Scientist: The surface this minibinder covers combines a lysine-rich helix with a neighbouring strand and loop, on a GIY-YIG domain-containing protein from the Patescibacteria group.

The target's sequence is MKWLVYILLCDQKTYYVGITNNLDDRIKTHRMKKNIGTKEFSDIRLVYKEVQVNKLSAAKREKQLKGWTKAKKQALIDGNLELLKKLSLPRA

The starting binder's sequence is SNMTEKQFQKLADKFAGLPSDDDEMEEYIKNPKLLKQAKKFLKQLKKFKKDYIKNHDVKSPKGKKMLDDVDFMIEMSEELIEKVEEAIAEKANQ

The predicted pose of the binder on its target:
């Protein structure tokens, strides 16, 4: 069973990171405002997803992404791996 | 070895059955058996960690990865139990 790590953009401003083994059901739950973490937002848009081999791997990735800055999350969302590498390097 | 990997995989399978979000956590708030099972699982994780440290080279790449994975499962299980117990206590005060 494959697990997904996904990112929602909430009210064009706030990133929400989650995991699921059924993205369609999870997005439906978010849009029906039945998810505790996102029910307070008016606009929710799926902006990123990636596959993980199991729940442990997905949960570890989720925690990693939650610790990233907005700039790093945006670089990942845009598929800009060069910028992401630059943002992850120590300052010279 | 092979026996340790089988034990780890069993723990990882049990971890996969824990709640993955706050909505699934509601089932644990409502069902004392699930909370009890999570506490038993946490004990199993801690025992596995203790035995692994005693019997393996934890500074090797394999040992470091094993401890990182087990520590992550312990941390997530502790956070789940704490959140569920806090929620139960809040409802008891209403």
């Amino acid at each position: 069973m494959k697990w997904l790590v996904y990112i929602l953009l909430c009210d064009q401003k706030t990133y929400y990171v989650g995991i699921t083994n059924n993205l369609d059901d999870r997005i439906k739950t978010h849009r029906m405002k039945k998810n505790i973490g996102t029910k307070e937002f008016s606009d929710i848009r799926l902006v990123y997803k990636e596959v993980q081999v199991n729940k442990l791997s997905a949960a570890k990735r989720e925690k990693q992404l939650k610790g990233w800055t907005k700039a790093k999350k945006q670089a990942l969302i845009d598929g800009n791996l060069e910028l992401l590498k630059k943002l992850s390097l120590p300052r010279a | 070895s092979n026996m340790t990997e089988k034990q780890f995989q069993k723990l990882a399978d049990k971890f996969a059955g824990l709640p993955s979000d706050d909505d699934e956590m509601e089932e644990y708030i409502k069902n004392p058996k699930l909370l009890k099972q999570a506490k038993k699982f946490l004990k199993q994780l801690k025992k596995f960690k203790k035995d692994y440290i005693k019997n393996h080279d934890v500074k090797s790449p394999k040992g470091k990865k094993m401890l990182d994975d087990v520590d992550f499962m312990i941390e997530m299980s502790e956070e789940l139990i704490e959140k569920v117990e806090e929620a139960i206590a809040e409802k008891a005060n209403q």

Colleague: Every structure and outcome here is computed, with nothing measured. Each design makes replacements in the binder and is compared with the running best, initially that starting sequence.

Scientist: How would you rate Asp23 to Glu?

Colleague: Neutral, by prediction. In helix 2, Asp23 forms a salt bridge with the target's Arg26 and a hydrogen bond with its Asn35. The longer glutamate only grazes the target's Lys34, so those bonds seem dispensable. We keep the start.

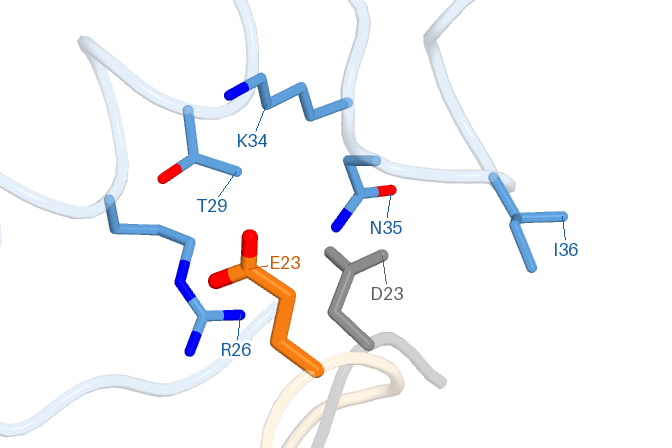
Asp23 to Glu near the target's Arg26, Lys34 and Asn35, with the old side chain gray, the new orange and target residues blue. Each close-up shows one of several predicted models, with close polar atoms joined by dashes; the discussion ignores those that don't recur across predictions.

Scientist: Does Asp22 to Glu with Phe72 to Leu raise, lower or preserve binding?

Colleague: The pair is predicted to preserve it and isn't adopted. Either acid at 22, in helix 2, rests against the target's Ile36. In helix 4, Phe72 covers the target's Leu56, Ala59, Lys60 and Lys63, while the smaller leucine misses Lys63.

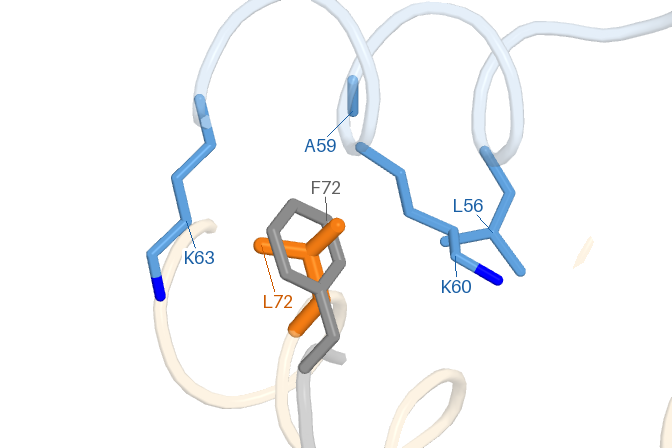
Phe72 to Leu beside the target's Leu56, Ala59, Lys60 and Lys63.

Scientist: What does Ala12 to Gln do?

Colleague: It enhances predicted binding and becomes the running best. Ala12, in helix 1, has no steady target contact. Glutamine hydrogen-bonds to the target's Asn54 and lies against its Leu56, so its length and amide tip probably both help. The binder's Glu24 also gains a salt bridge with the target's Arg26.

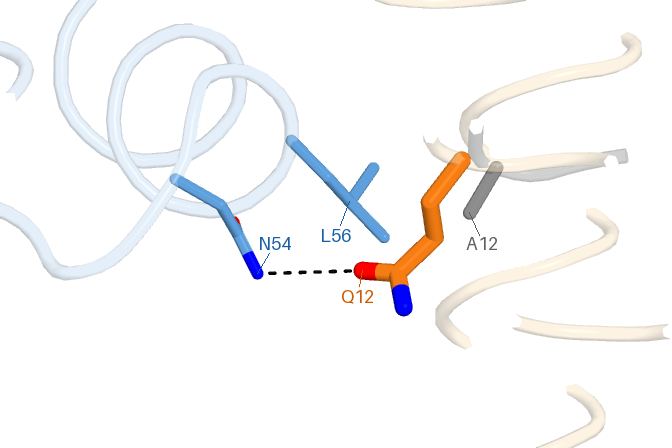
Ala12 to Gln beside the target's Asn54 and Leu56.

Scientist: Imagine changing only Asp23 to Met. How would affinity compare?

Colleague: Predicted affinity is comparable, so Asp23 stays. In the running best, it hydrogen-bonds to the target's Asn35 and the Ile36 backbone. Methionine instead leans on the target's Thr29 and Lys34, perhaps trading polar bonds for packing.

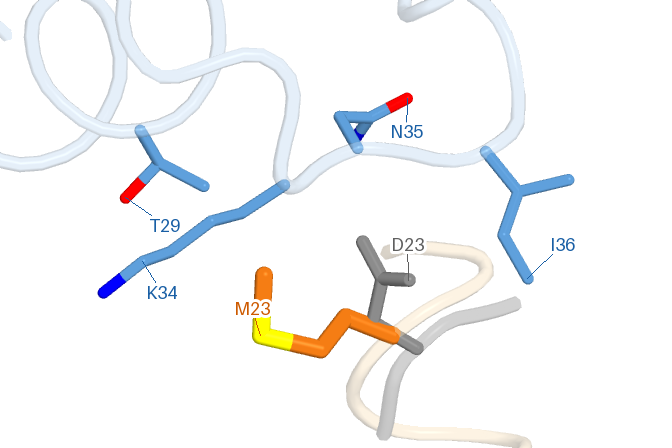
Asp23 to Met among the target's Thr29, Lys34, Asn35 and Ile36.

Scientist: And your rating of Asp23 to Gln?

Colleague: Neutral in the prediction, and not kept. Glutamine gives up aspartate's hydrogen bonds and just brushes the target's Thr29 and Lys34. The binder's Glu24 loses its salt bridge too, at little apparent cost.

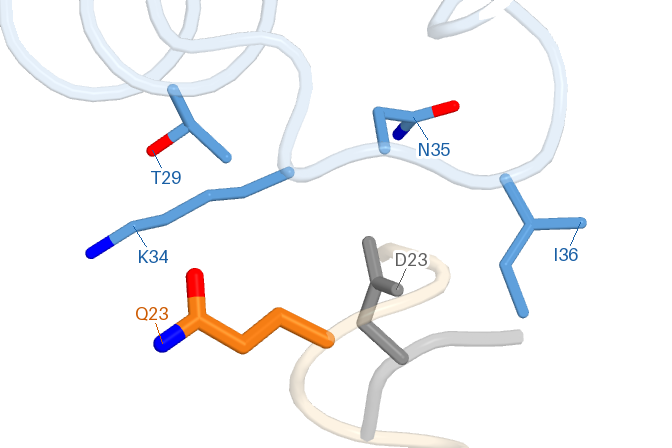
Asp23 to Gln among the target's Thr29, Lys34, Asn35 and Ile36.

Scientist: Which way does Phe72 to Asn move binding?

Colleague: It lowers predicted binding and is dropped. Of the patch beneath the ring, asparagine touches only the target's Lys60. A small polar group probably covers the nonpolar Leu56 and Ala59 poorly.

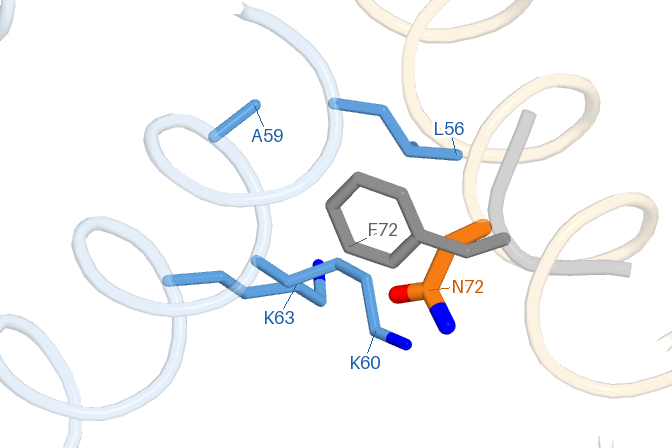
Phe72 to Asn beside the target's Leu56, Ala59, Lys60 and Lys63.

Scientist: What does Asp23 to Glu do now that Gln12 is present?

Colleague: It leaves predicted binding about unchanged, so we retain aspartate. Like glutamine, glutamate loses the hydrogen bonds and skims the target's Thr29 and Lys34. Keeping the charge evidently doesn't keep the contacts.

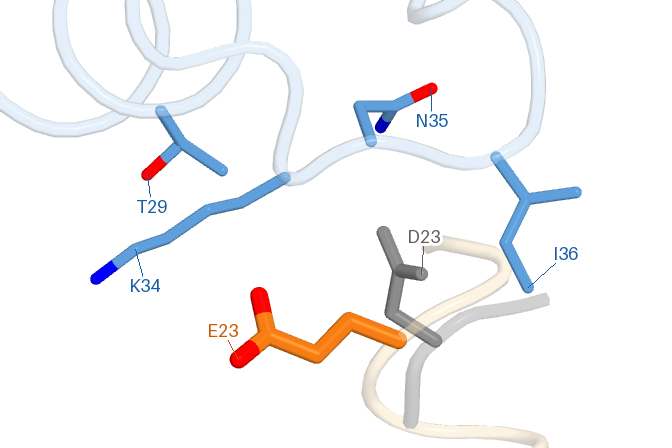
Asp23 to Glu among the target's Thr29, Lys34, Asn35 and Ile36.

Scientist: Suppose we combine Glu24 to Trp and Asp69 to Tyr. How does affinity compare?

Colleague: Predicted affinity is far lower, and both are discarded. Glu24, in helix 2, pairs with the target's Arg26. Asp69, in helix 4, pairs with its Lys60 and touches Leu56. With the aromatics, no reliable bound arrangement emerges. Lost charge or added bulk could be responsible, at either position.

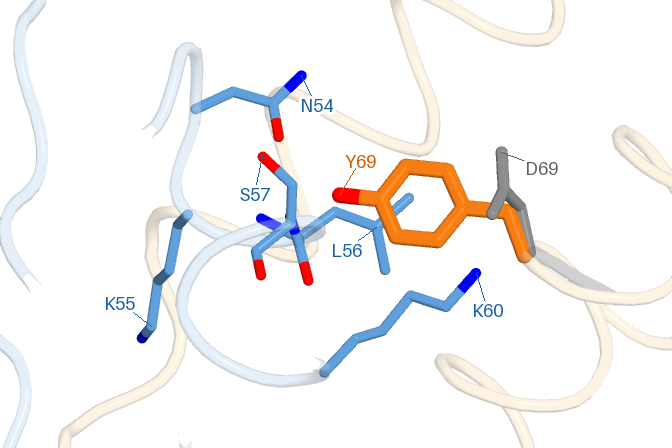
Asp69 to Tyr, overlaid on the earlier design's pose, near the target's Leu56 and Lys60.

Scientist: Rate Pro19 to Ile together with Glu79 to Ile.

Colleague: Harmful, the prediction suggests, so neither stays. The binder's Pro19, in the loop after helix 1, grazes the target's Lys55, and Glu79 in helix 4 forms a salt bridge with its Lys63. Neither isoleucine makes steady contact. Losing the charge pair or proline's stiffness might explain it.

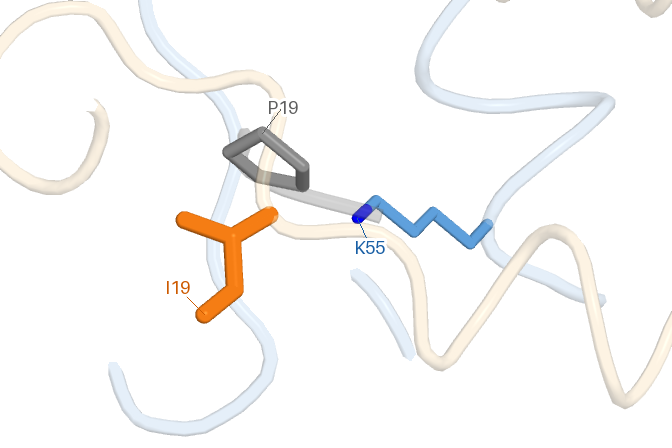
The binder's Pro19 to Ile near the target's Lys55.

Scientist: Does Ala16 to Lys with Asp22 to Ile raise, lower or preserve binding?

Colleague: The pair lowers predicted binding and is set aside. Position 16, in helix 1, still touches the target's Lys55 and bonds to it through the backbone, and 22 still meets its Ile36. However, the binder's Gln12 loses its hydrogen bond. Making the binder more positive may suit this basic surface poorly, though the replacements can't be separated.

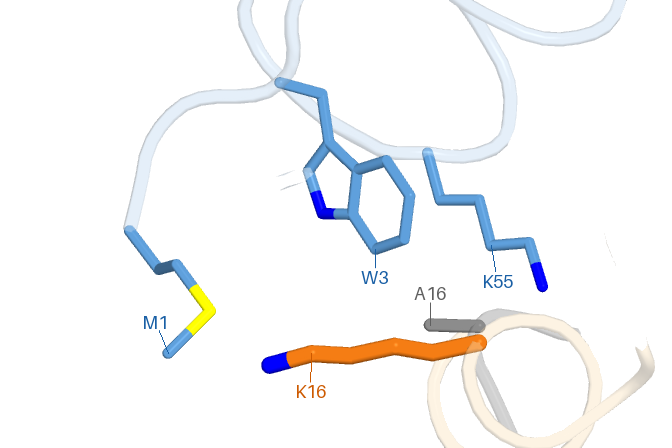
Ala16 to Lys near the target's Met1, Trp3 and Lys55.

Scientist: Explain the effect of Phe15 to Ile with Gln44 to Glu.

Colleague: They impair predicted binding and aren't kept. Phe15, in helix 1, lies across the target's Lys55, Leu56 and Ala59, whereas isoleucine hardly reaches Lys55. Position 44, in helix 3, has no steady target contact either way, making the missing ring the likelier cause.

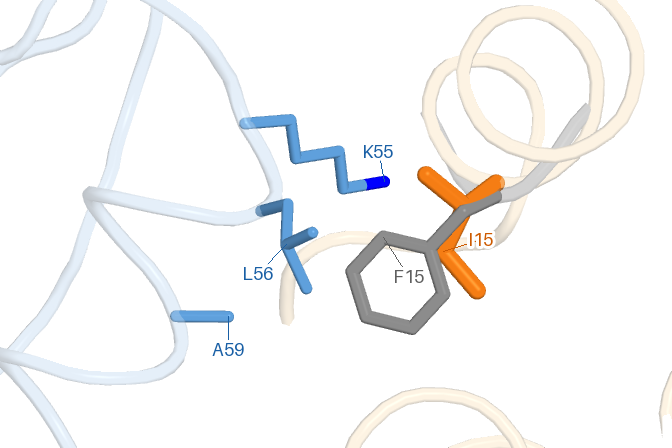
Phe15 to Ile beside the target's Lys55, Leu56 and Ala59.

Scientist: Picture a design with Asp23 to Asn and Ile88 to Leu. What of its affinity?

Colleague: Predicted affinity is higher, and both enter the running best. Asparagine gives up the bond to the target's Asn35 but hydrogen-bonds to the backbone of both Lys34 and Ile36. Its amide can donate hydrogen bonds, which charged aspartate cannot. Position 88, in helix 4, has no steady target contact before or after, so Asn23 is the plausible contributor, though it isn't tested alone.

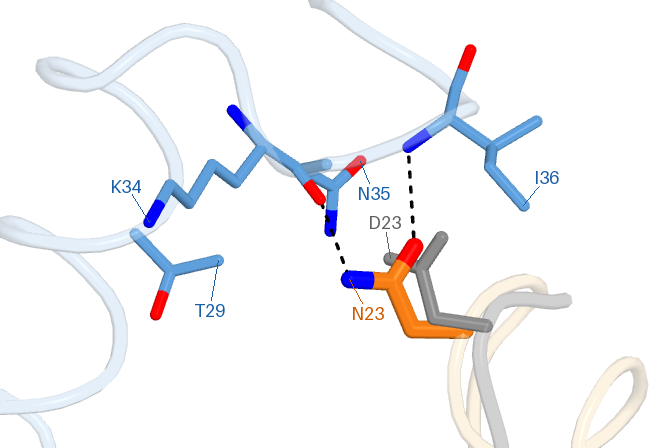
Asp23 to Asn among the target's Thr29, Lys34, Asn35 and Ile36.

Scientist: How do you rate Leu18 to Tyr?

Colleague: Beneficial, by prediction, and it becomes the running best. Either residue at this loop position bonds to the target's Lys55 through the backbone. Nearby, the binder's Asp21 gains a hydrogen bond to the target's Asn35. Tyrosine may settle the loop, but its own contacts don't explain the gain.

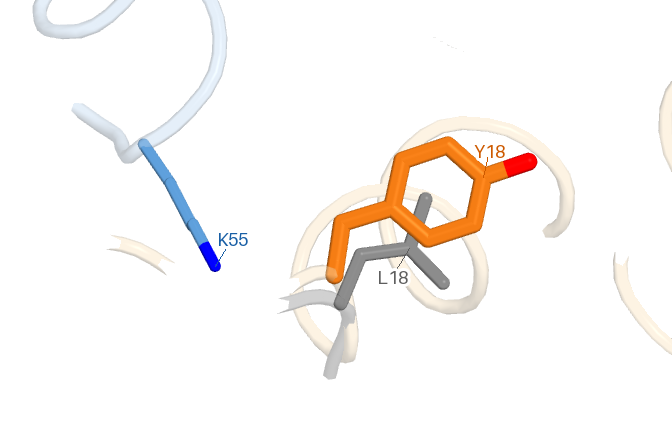
Leu18 to Tyr near the target's Lys55.

Scientist: Does Ser20 to Glu raise, lower or preserve binding?

Colleague: It lowers predicted binding sharply, so serine stays. This loop residue nestles against the target's Trp3 and Ile19. Glutamate keeps Trp3 and gains a salt bridge to the target's Arg26, but loses Ile19, while the binder's Glu24 loses its own bridge to Arg26. A larger, charged residue probably fits badly here and competes with its neighbours.

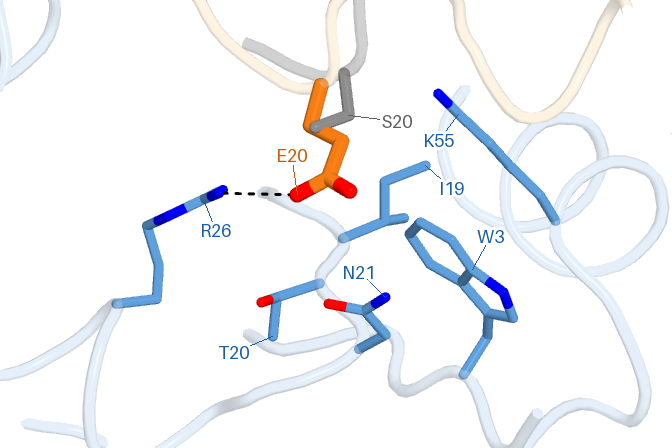
Ser20 to Glu near the target's Trp3, Ile19 and Arg26.

Scientist: What does Phe72 to Leu do by itself?

Colleague: It greatly impairs predicted binding and is rejected. Leucine again misses the target's Lys63. The binder's Gln12 also loses its bond to the target's Asn54, and Phe15 its contact with Ala59. The earlier design paired this replacement with Glu22 and came out level, so the ring's value seems to depend on the surrounding sequence.

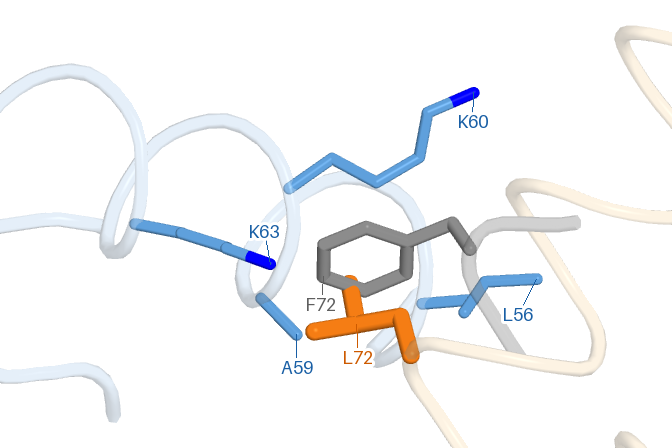
Phe72 to Leu beside the target's Leu56, Ala59, Lys60 and Lys63.

Scientist: Imagine Asp69 to Leu with Met73 to Tyr. How would affinity compare?

Colleague: Predicted affinity is much lower, with no dependable docking, and neither is retained. Both original residues sit in helix 4 against the target's Leu56, and Asp69 pairs with its Lys60. Leucine cannot form that salt bridge and tyrosine may crowd the site, but either could be the cause.

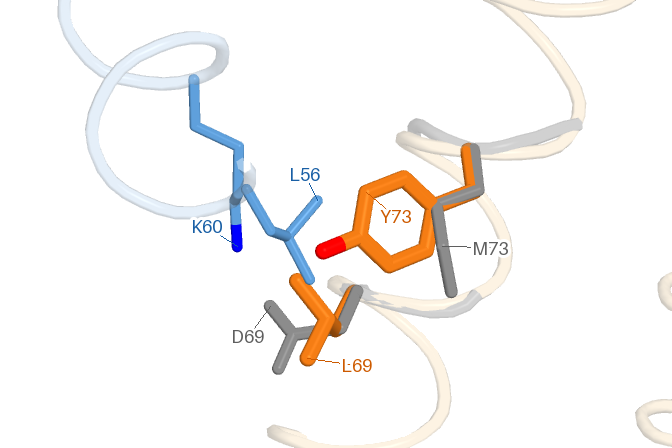
Asp69 to Leu and Met73 to Tyr, overlaid on the earlier design's pose, near the target's Leu56 and Lys60.

Scientist: Rate Met73 to Glu.

Colleague: Very harmful in the prediction, so methionine stays. It rests on the target's Leu56, and with glutamate the binder finds no convincing placement. Burying a charge against leucine is probably costly, even with lysines nearby.

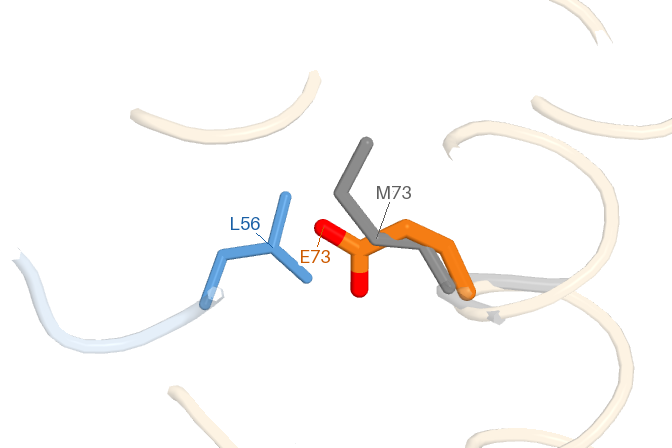
Met73 to Glu near the target's Leu56.

Scientist: Which way does Phe15 to Gln move binding?

Colleague: It lowers predicted binding greatly and is dropped. Glutamine makes a backbone hydrogen bond with the target's Lys55 but abandons Leu56 and Ala59, and the binder's Ser20 slips off the target's Trp3 and Ile19. As the isoleucine design also suggests, this spot seems to need a broad nonpolar side chain.

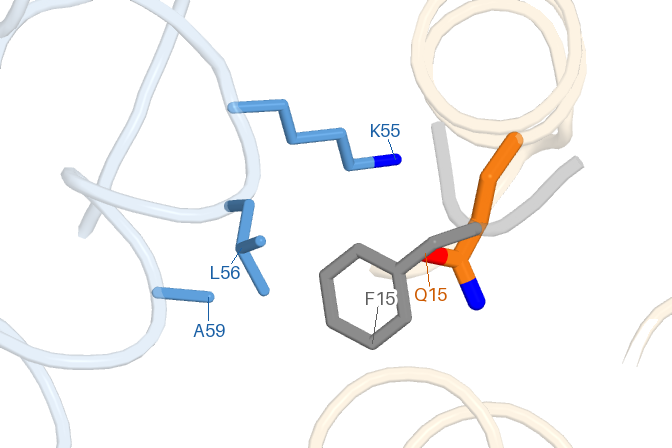
Phe15 to Gln beside the target's Lys55, Leu56 and Ala59.

Scientist: Which design is best overall?

Colleague: The one carrying Ala12 to Gln, Leu18 to Tyr, Asp23 to Asn and Ile88 to Leu. It is predicted to bind far better than the start, with a confidently modelled interface.

Its sequence is SNMTEKQFQKLQDKFAGYPSDDNEMEEYIKNPKLLKQAKKFLKQLKKFKKDYIKNHDVKSPKGKKMLDDVDFMIEMSEELIEKVEEALAEKANQ

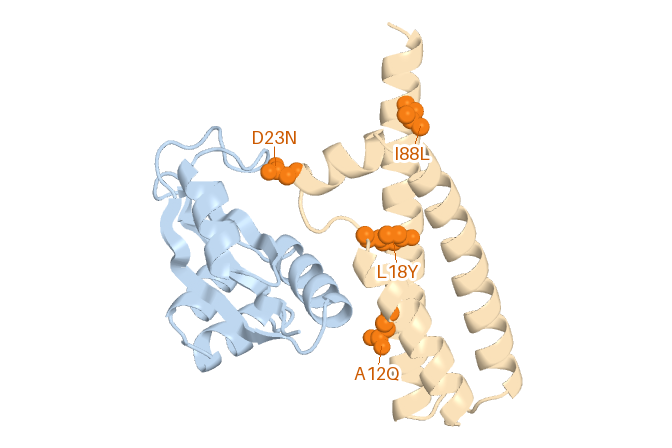
The final complex, with the target pale blue, the binder pale orange and side chains that differ from the start as orange spheres.

Scientist: So what does this target want from a binder?

Colleague: The predictions favor nonpolar cover around the target's Leu56 and Ala59, from the binder's Phe15, Phe72 and Met73, with Gln12 reaching the target's Asn54 at the edge. Acids surround that core: Asp68 and Asp69 face the target's Lys60, Glu75 and Glu79 its Lys63, and Asp21 and Glu24 its Arg26. They also favor tyrosine at binder position 18 and a small residue at 20. Position 23 is tolerant, with asparagine, alongside Leu88, faring best.

They argue against shrinking the phenylalanines or making them polar, and against an acid at 20 or 73, even where it adds a salt bridge. Swapping the interface's salt-bridging acids at 24, 69 or 79 for hydrophobic residues also looks unfavorable, though that evidence comes only from paired replacements.